# Editing a minibinder against a Prevotella DUF4406 domain-containing protein

Target sequence, possibly one domain of the protein: MNKRVYISLPITGRELEERRAYADKAAEKIREKSLDKEKIKTITPFEINEDPSLPYSQLMGKDIAALLECSAILLCKGWEKSKGCRLEKATADIYDLEILFEE

Starting binder, 91 residues: NKELEKEKEKAQKEGNKIFDKAVFRVLKAAKKKTAGSSDKTAIVKLIVAFAEIADNIEPKESVSKEKFDAKELEKELNKAADEIIKEIESQ

In silico complex, binder last:
Amino acid sequence: MNKRVYISLPITGRELEERRAYADKAAEKIREKSLDKEKIKTITPFEINEDPSLPYSQLMGKDIAALLECSAILLCKGWEKSKGCRLEKATADIYDLEILFEE
Amino acid sequence: NKELEKEKEKAQKEGNKIFDKAVFRVLKAAKKKTAGSSDKTAIVKLIVAFAEIADNIEPKESVSKEKFDAKELEKELNKAADEIIKEIESQ
């Protein structure tokens, strides 16, 4: 059984390459928690949107669409103050996705 | 100046709660409309449209005028949410 986890992290107002590295590391850490019965796959906003210069609605629309294909969300530190992360968490809650928090 | 910083933090938290409540209302309508459907494209666009409208309503410069009005913010966000919900339901 495969479990796909969407990586939710604050990006706006931060240095993009640092955020990309953070997202990749968070994704790697959660994938290491895979079990023989349940392999964990991940997707990050940077994998969904290769061009961060696109209009916000286009970027967020693709992110939400990808999230709805996942079974879980990982909320990275700082998510509480990020409108994007809070929207993603609320979406995951309403659509009954598993909610995971970064330690 | 600590009292000013406390007031700003309290206003931000209250604004976030009001924002999140309105988002929740829109998302409930979206889920109800998309129940059992594999094509969510139009509904996702409406969710994001609401998030953009809500972001533009929230005062980003509230610190400069200290004119945070929770009642007015809630009124404007609920009006926007009602309009988006109506469009979702018509899909």

The target site is mostly helical. Binder helix 1 lies along the target stretch from K83 to D96, while helix 2 meets the stretch from Y56 to L68 and also reaches target K83.

All structures and outcomes here are computed predictions, untested by experiment. Every edit is to the binder, and each mutant is built from and compared with the best design so far.

## L27→F and V48→N

Do L27→F and V48→N improve, impair or maintain binding?

Result: They likely impair it severely. Binder L27 originally rests against target A90, T91 and I94, and binder V48 against target S57 and M60. The mutant cannot be placed reliably. Added bulk, added polarity or both could be responsible.

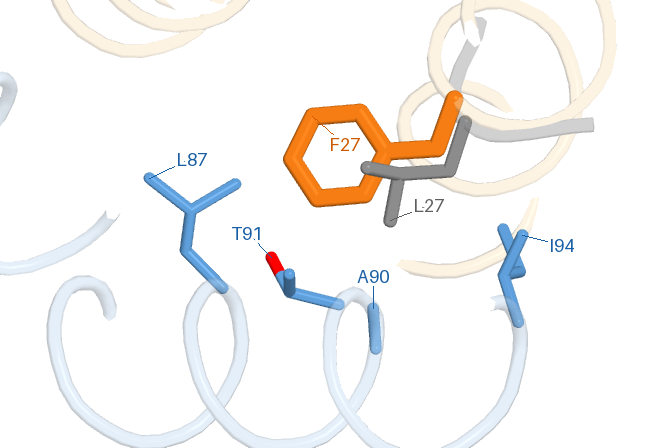
L27→F near target L87, A90, T91 and I94, with the old side chain gray, the new one orange and target residues blue. Throughout, dashed lines are the polar contacts of just the one model drawn; a bond that most other predictions lack is treated as absent in the text.

## A30→V

A quick check on A30→V: gain, loss or wash?

Result: A predicted loss. Either side chain only grazes target Y95. Some packing appears elsewhere, but binder T34 loses its hydrogen bond to target Y95, and binder E52 leaves target Y56. The branched valine may disturb the fit.

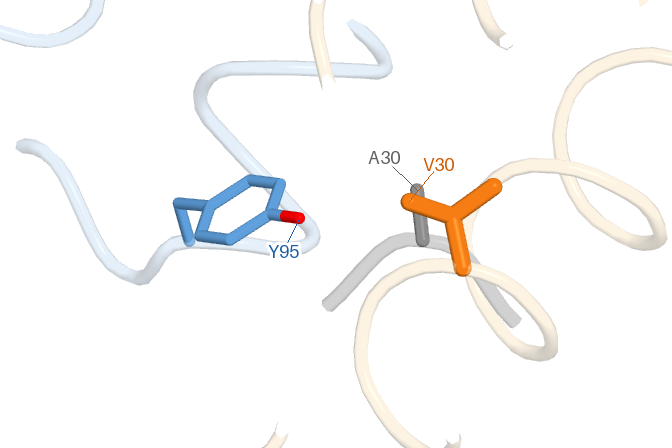
A30→V beside target Y95.

## V44→I

A basic question: what does V44→I do to affinity?

Result: It raises predicted affinity, and the edit is kept. Isoleucine retains valine's contacts with target G61 and I64 and adds A65 and L68. Its extra carbon seems to fill this nonpolar patch more completely.

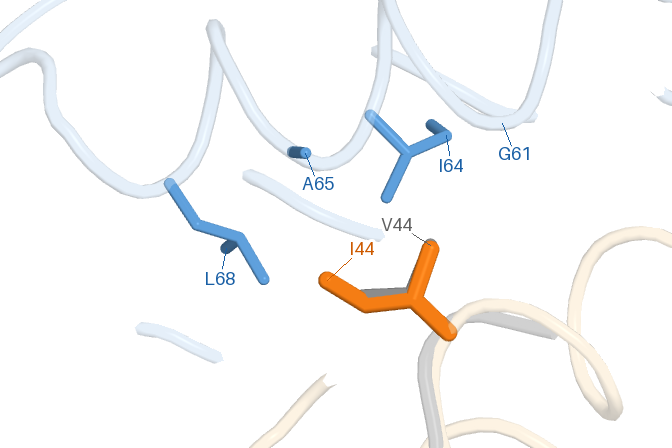
V44→I among target G61, I64, A65 and L68.

## D55→Q

If we introduce D55→Q, should the binder improve?

Result: No, expect no meaningful change, so D55 stays. Neutral glutamine gives up the salt bridge to target K83 but lies against target Y56 and hydrogen-bonds to it. The trade appears roughly even.

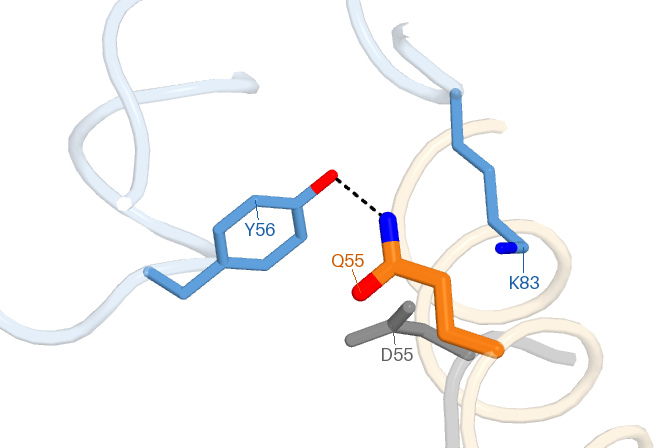
D55→Q with target Y56 and K83.

## F19→N and I44→D

Briefly, how do F19→N and I44→D affect binding?

Result: They are predicted to impair it greatly. Before the edits, binder F19 leans on target K83 and binder I44 fills the nonpolar patch. Afterward, no dependable bound arrangement emerges. Burying aspartate's charge is probably costly, though the phenyl ring disappears at the same time.

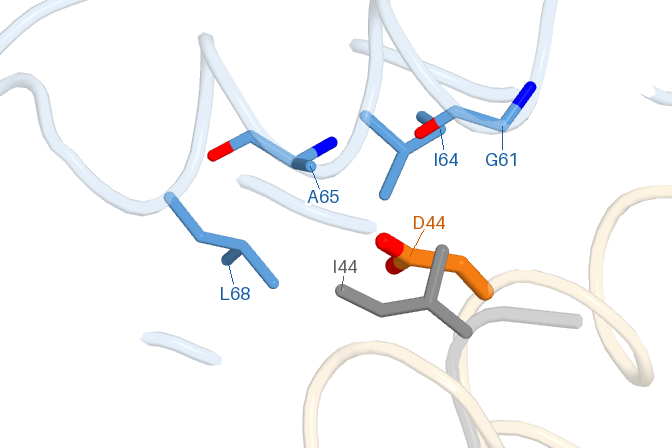
I44→D among target G61, I64, A65 and L68.

## K31→R and I44→M

Should I be hopeful or worried about K31→R with I44→M?

Result: Worried, as predicted binding is far worse. Arginine preserves lysine's contacts with target I94 and Y95 and its salt bridge to target D96. Methionine holds target I64 and L68 but loses G61 and A65. That suggests a poorer fit at binder position 44, although neither edit is tested alone.

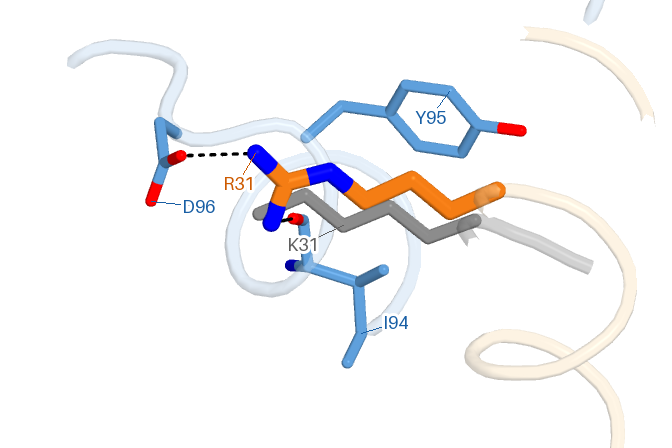
K31→R beside target I94, Y95 and D96.

## N16→D and F24→Y

Do N16→D and F24→Y improve, impair or maintain binding?

Result: They likely improve it, and both are kept. Aspartate turns a hydrogen bond with target R86 into a salt bridge. Tyrosine keeps the ring against target A90 and I94, and adds packing and a hydrogen bond with target D93. Both suit their polar partners, so either could supply the gain.

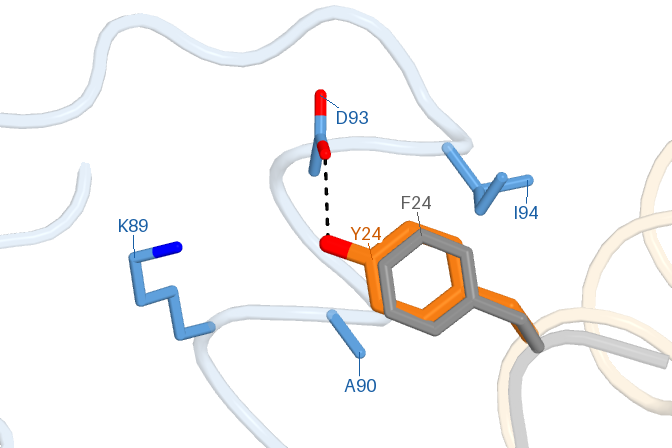
F24→Y near target K89, A90, D93 and I94.

## K31→G and I44→Q

A quick check on K31→G with I44→Q: gain, loss or wash?

Result: A large predicted loss. Glycine gives up lysine's hydrogen bonds and close packing with target I94 and Y95, along with the salt bridge to target D96. Polar glutamine keeps only target L68 of isoleucine's partners. Both binder helices lose contacts, so both edits may contribute.

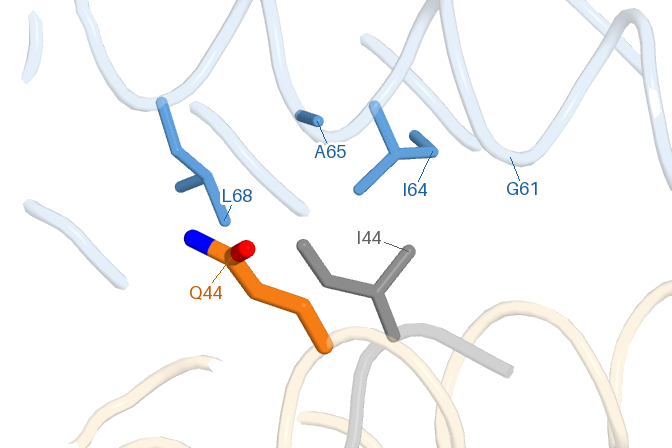
I44→Q among target G61, I64, A65 and L68.

## I44→L

What does I44→L do to affinity for the target?

Result: It reduces predicted affinity. Leucine touches target A65 but loses G61, I64 and L68. Since the two side chains are nonpolar and equal in size, the position of the branch probably matters.

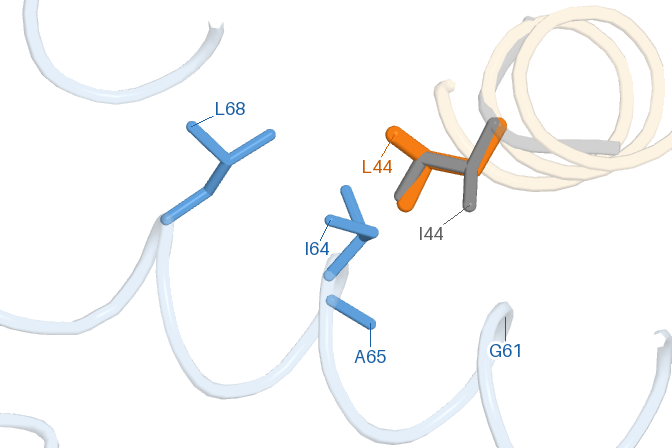
I44→L among target G61, I64, A65 and L68.

## V23→L and L27→E

If we introduce V23→L and L27→E, should the binder improve?

Result: No, expect a steep decline. Glutamate loses leucine's packing against target A90, T91 and I94, and only brushes R86 and A90. The binder shifts: its position 23 moves from skimming target L87 and A90 to meeting R86, and its D16 swaps target R86 for K83. A charge on this largely nonpolar surface is a plausible cause, though the edits are not separated here.

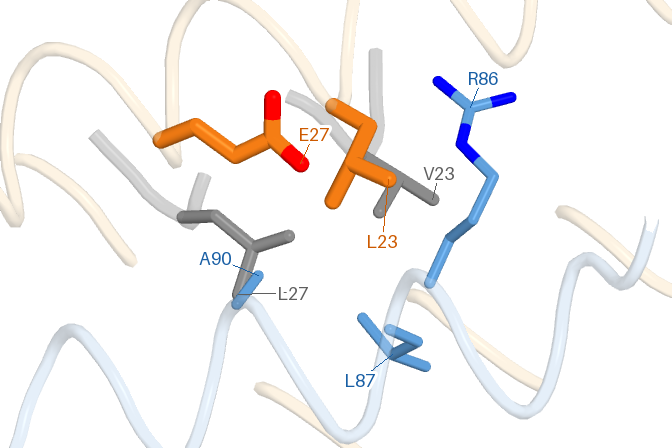
L27→E and V23→L near target R86, L87 and A90, with the old binder laid onto the new pose.

## A30→V on the updated binder

Briefly, how does A30→V affect binding now?

Result: It is predicted to impair it greatly. In the best design so far, binder A30 makes a backbone hydrogen bond to target Y95. Valine has no lasting target contact, and binder K31 and T34 also lose hydrogen bonds to that tyrosine. New packing elsewhere apparently cannot compensate.

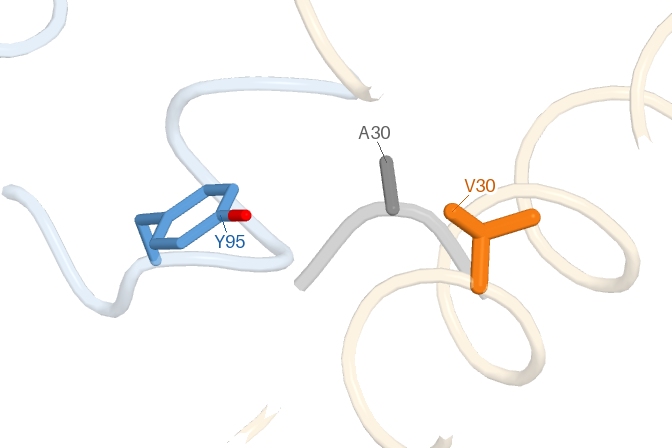
A30→V beside target Y95.

## D16→Q and L27→Y

Should I be hopeful or worried about D16→Q with L27→Y?

Result: Worried, as predicted binding falls sharply. The mutant has no trustworthy placement, so its contacts cannot be read. Glutamine removes the charge that pairs with target R86, while tyrosine may be too large for leucine's seat on target A90, T91 and I94.

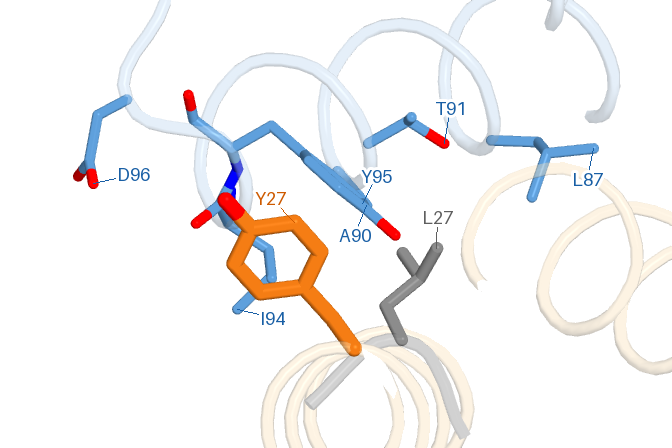
L27→Y near target L87, A90, T91, I94, Y95 and D96, with the mutant laid onto the earlier design's pose.

## E52→L and P59→S

Do E52→L and P59→S improve, impair or maintain binding?

Result: They likely improve it, and both are kept. Glutamate at this stage touches only target Y56, whereas leucine also meets S57 and may offer the aromatic ring a better nonpolar partner. Binder position 59 makes no lasting target contact either way, but removing proline could ease helix 2, so the credit is unresolved.

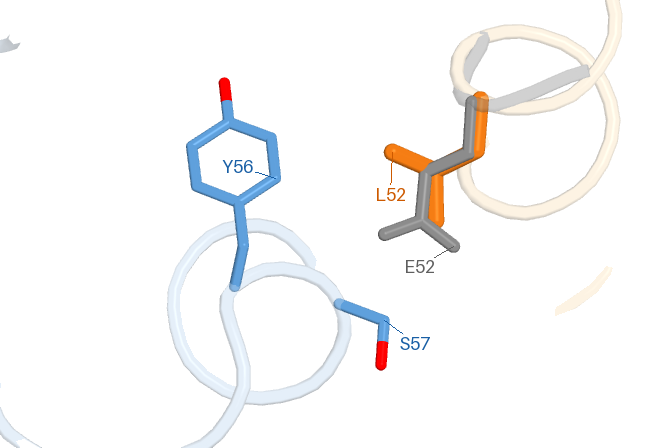
E52→L beside target Y56 and S57.

## L52→M

A quick check on L52→M: gain, loss or wash?

Result: A predicted wash, so L52 stays. Methionine covers target Y56 and S57 just as leucine does, suggesting that this spot accepts either nonpolar shape.

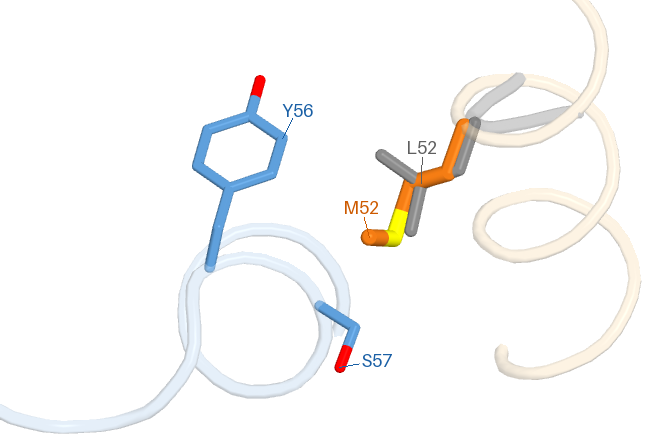
L52→M beside target Y56 and S57.

## E14→A and V23→L

A simple question: what do E14→A and V23→L do to affinity?

Result: They leave predicted affinity about the same, and neither is kept. Binder position 14 has no lasting target contact before or after. Leucine settles against target L87 and A90, which valine only skims, but binder F19 loses target K83, perhaps cancelling the benefit.

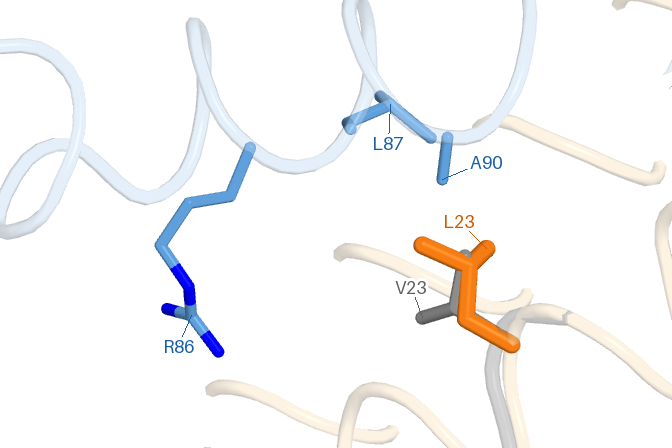
V23→L near target R86, L87 and A90.

## L27→Q

If we introduce L27→Q, should the binder improve?

Result: No, expect a large decline. Glutamine keeps target A90 and hydrogen-bonds to D93, but loses T91 and I94. The binder shifts, and its Y24 loses the hydrogen bond to target D93. This lone edit suggests that leucine's nonpolar packing holds helix 1 in register.

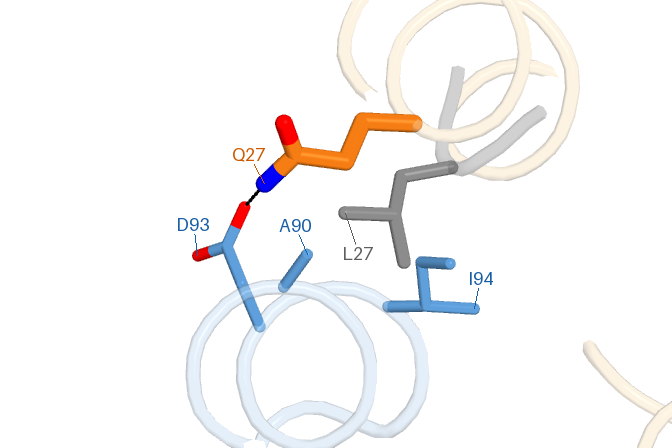
L27→Q near target A90, D93 and I94, with the old binder laid onto the new pose.

## The best design overall

The best design carries N16→D, F24→Y, V44→I, E52→L and P59→S. Its interface is confidently modelled, and its predicted binding is far better than that of the starting binder.

Final sequence: NKELEKEKEKAQKEGDKIFDKAVYRVLKAAKKKTAGSSDKTAIIKLIVAFALIADNIESKESVSKEKFDAKELEKELNKAADEIIKEIESQ

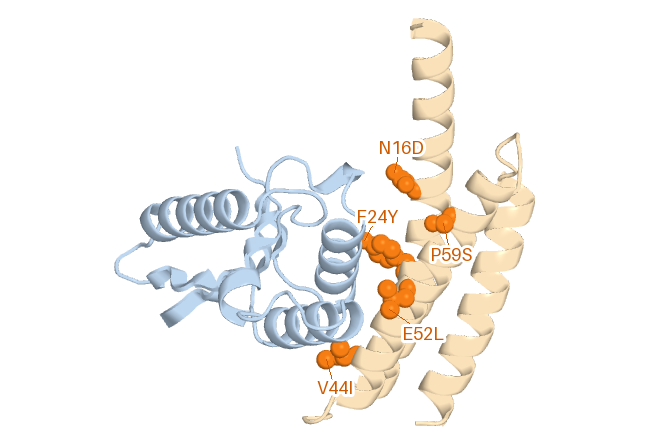
The whole final complex, with the target pale blue, the binder pale orange and side chains that differ from the start as orange spheres.

## What does this target want from a binder?

The predictions favor closely fitted nonpolar anchors: binder L27 on target A90, T91 and I94, and binder I44 on target G61, I64, A65 and L68. Binder V48 and either leucine or methionine at 52 extend the packing across target Y56, S57 and M60.

Around these, the favored design matches charges and hydrogen bonds. Binder D16 and D20 pair with target R86, binder K31 with target D96, and binder Y24 with target D93. Binder F19, D55 and E58 meet target K83, though glutamine serves about as well at 55. A small alanine at binder position 30 appears to preserve the hydrogen bonds to target Y95.

The predictions disfavor glutamine at binder position 27, valine at 30 and leucine at 44. Charged or aromatic residues at 27, and aspartate, glutamine or methionine at 44, also look risky, as do asparagine at 19 or 48 and glycine at 31, although that evidence comes only from paired edits.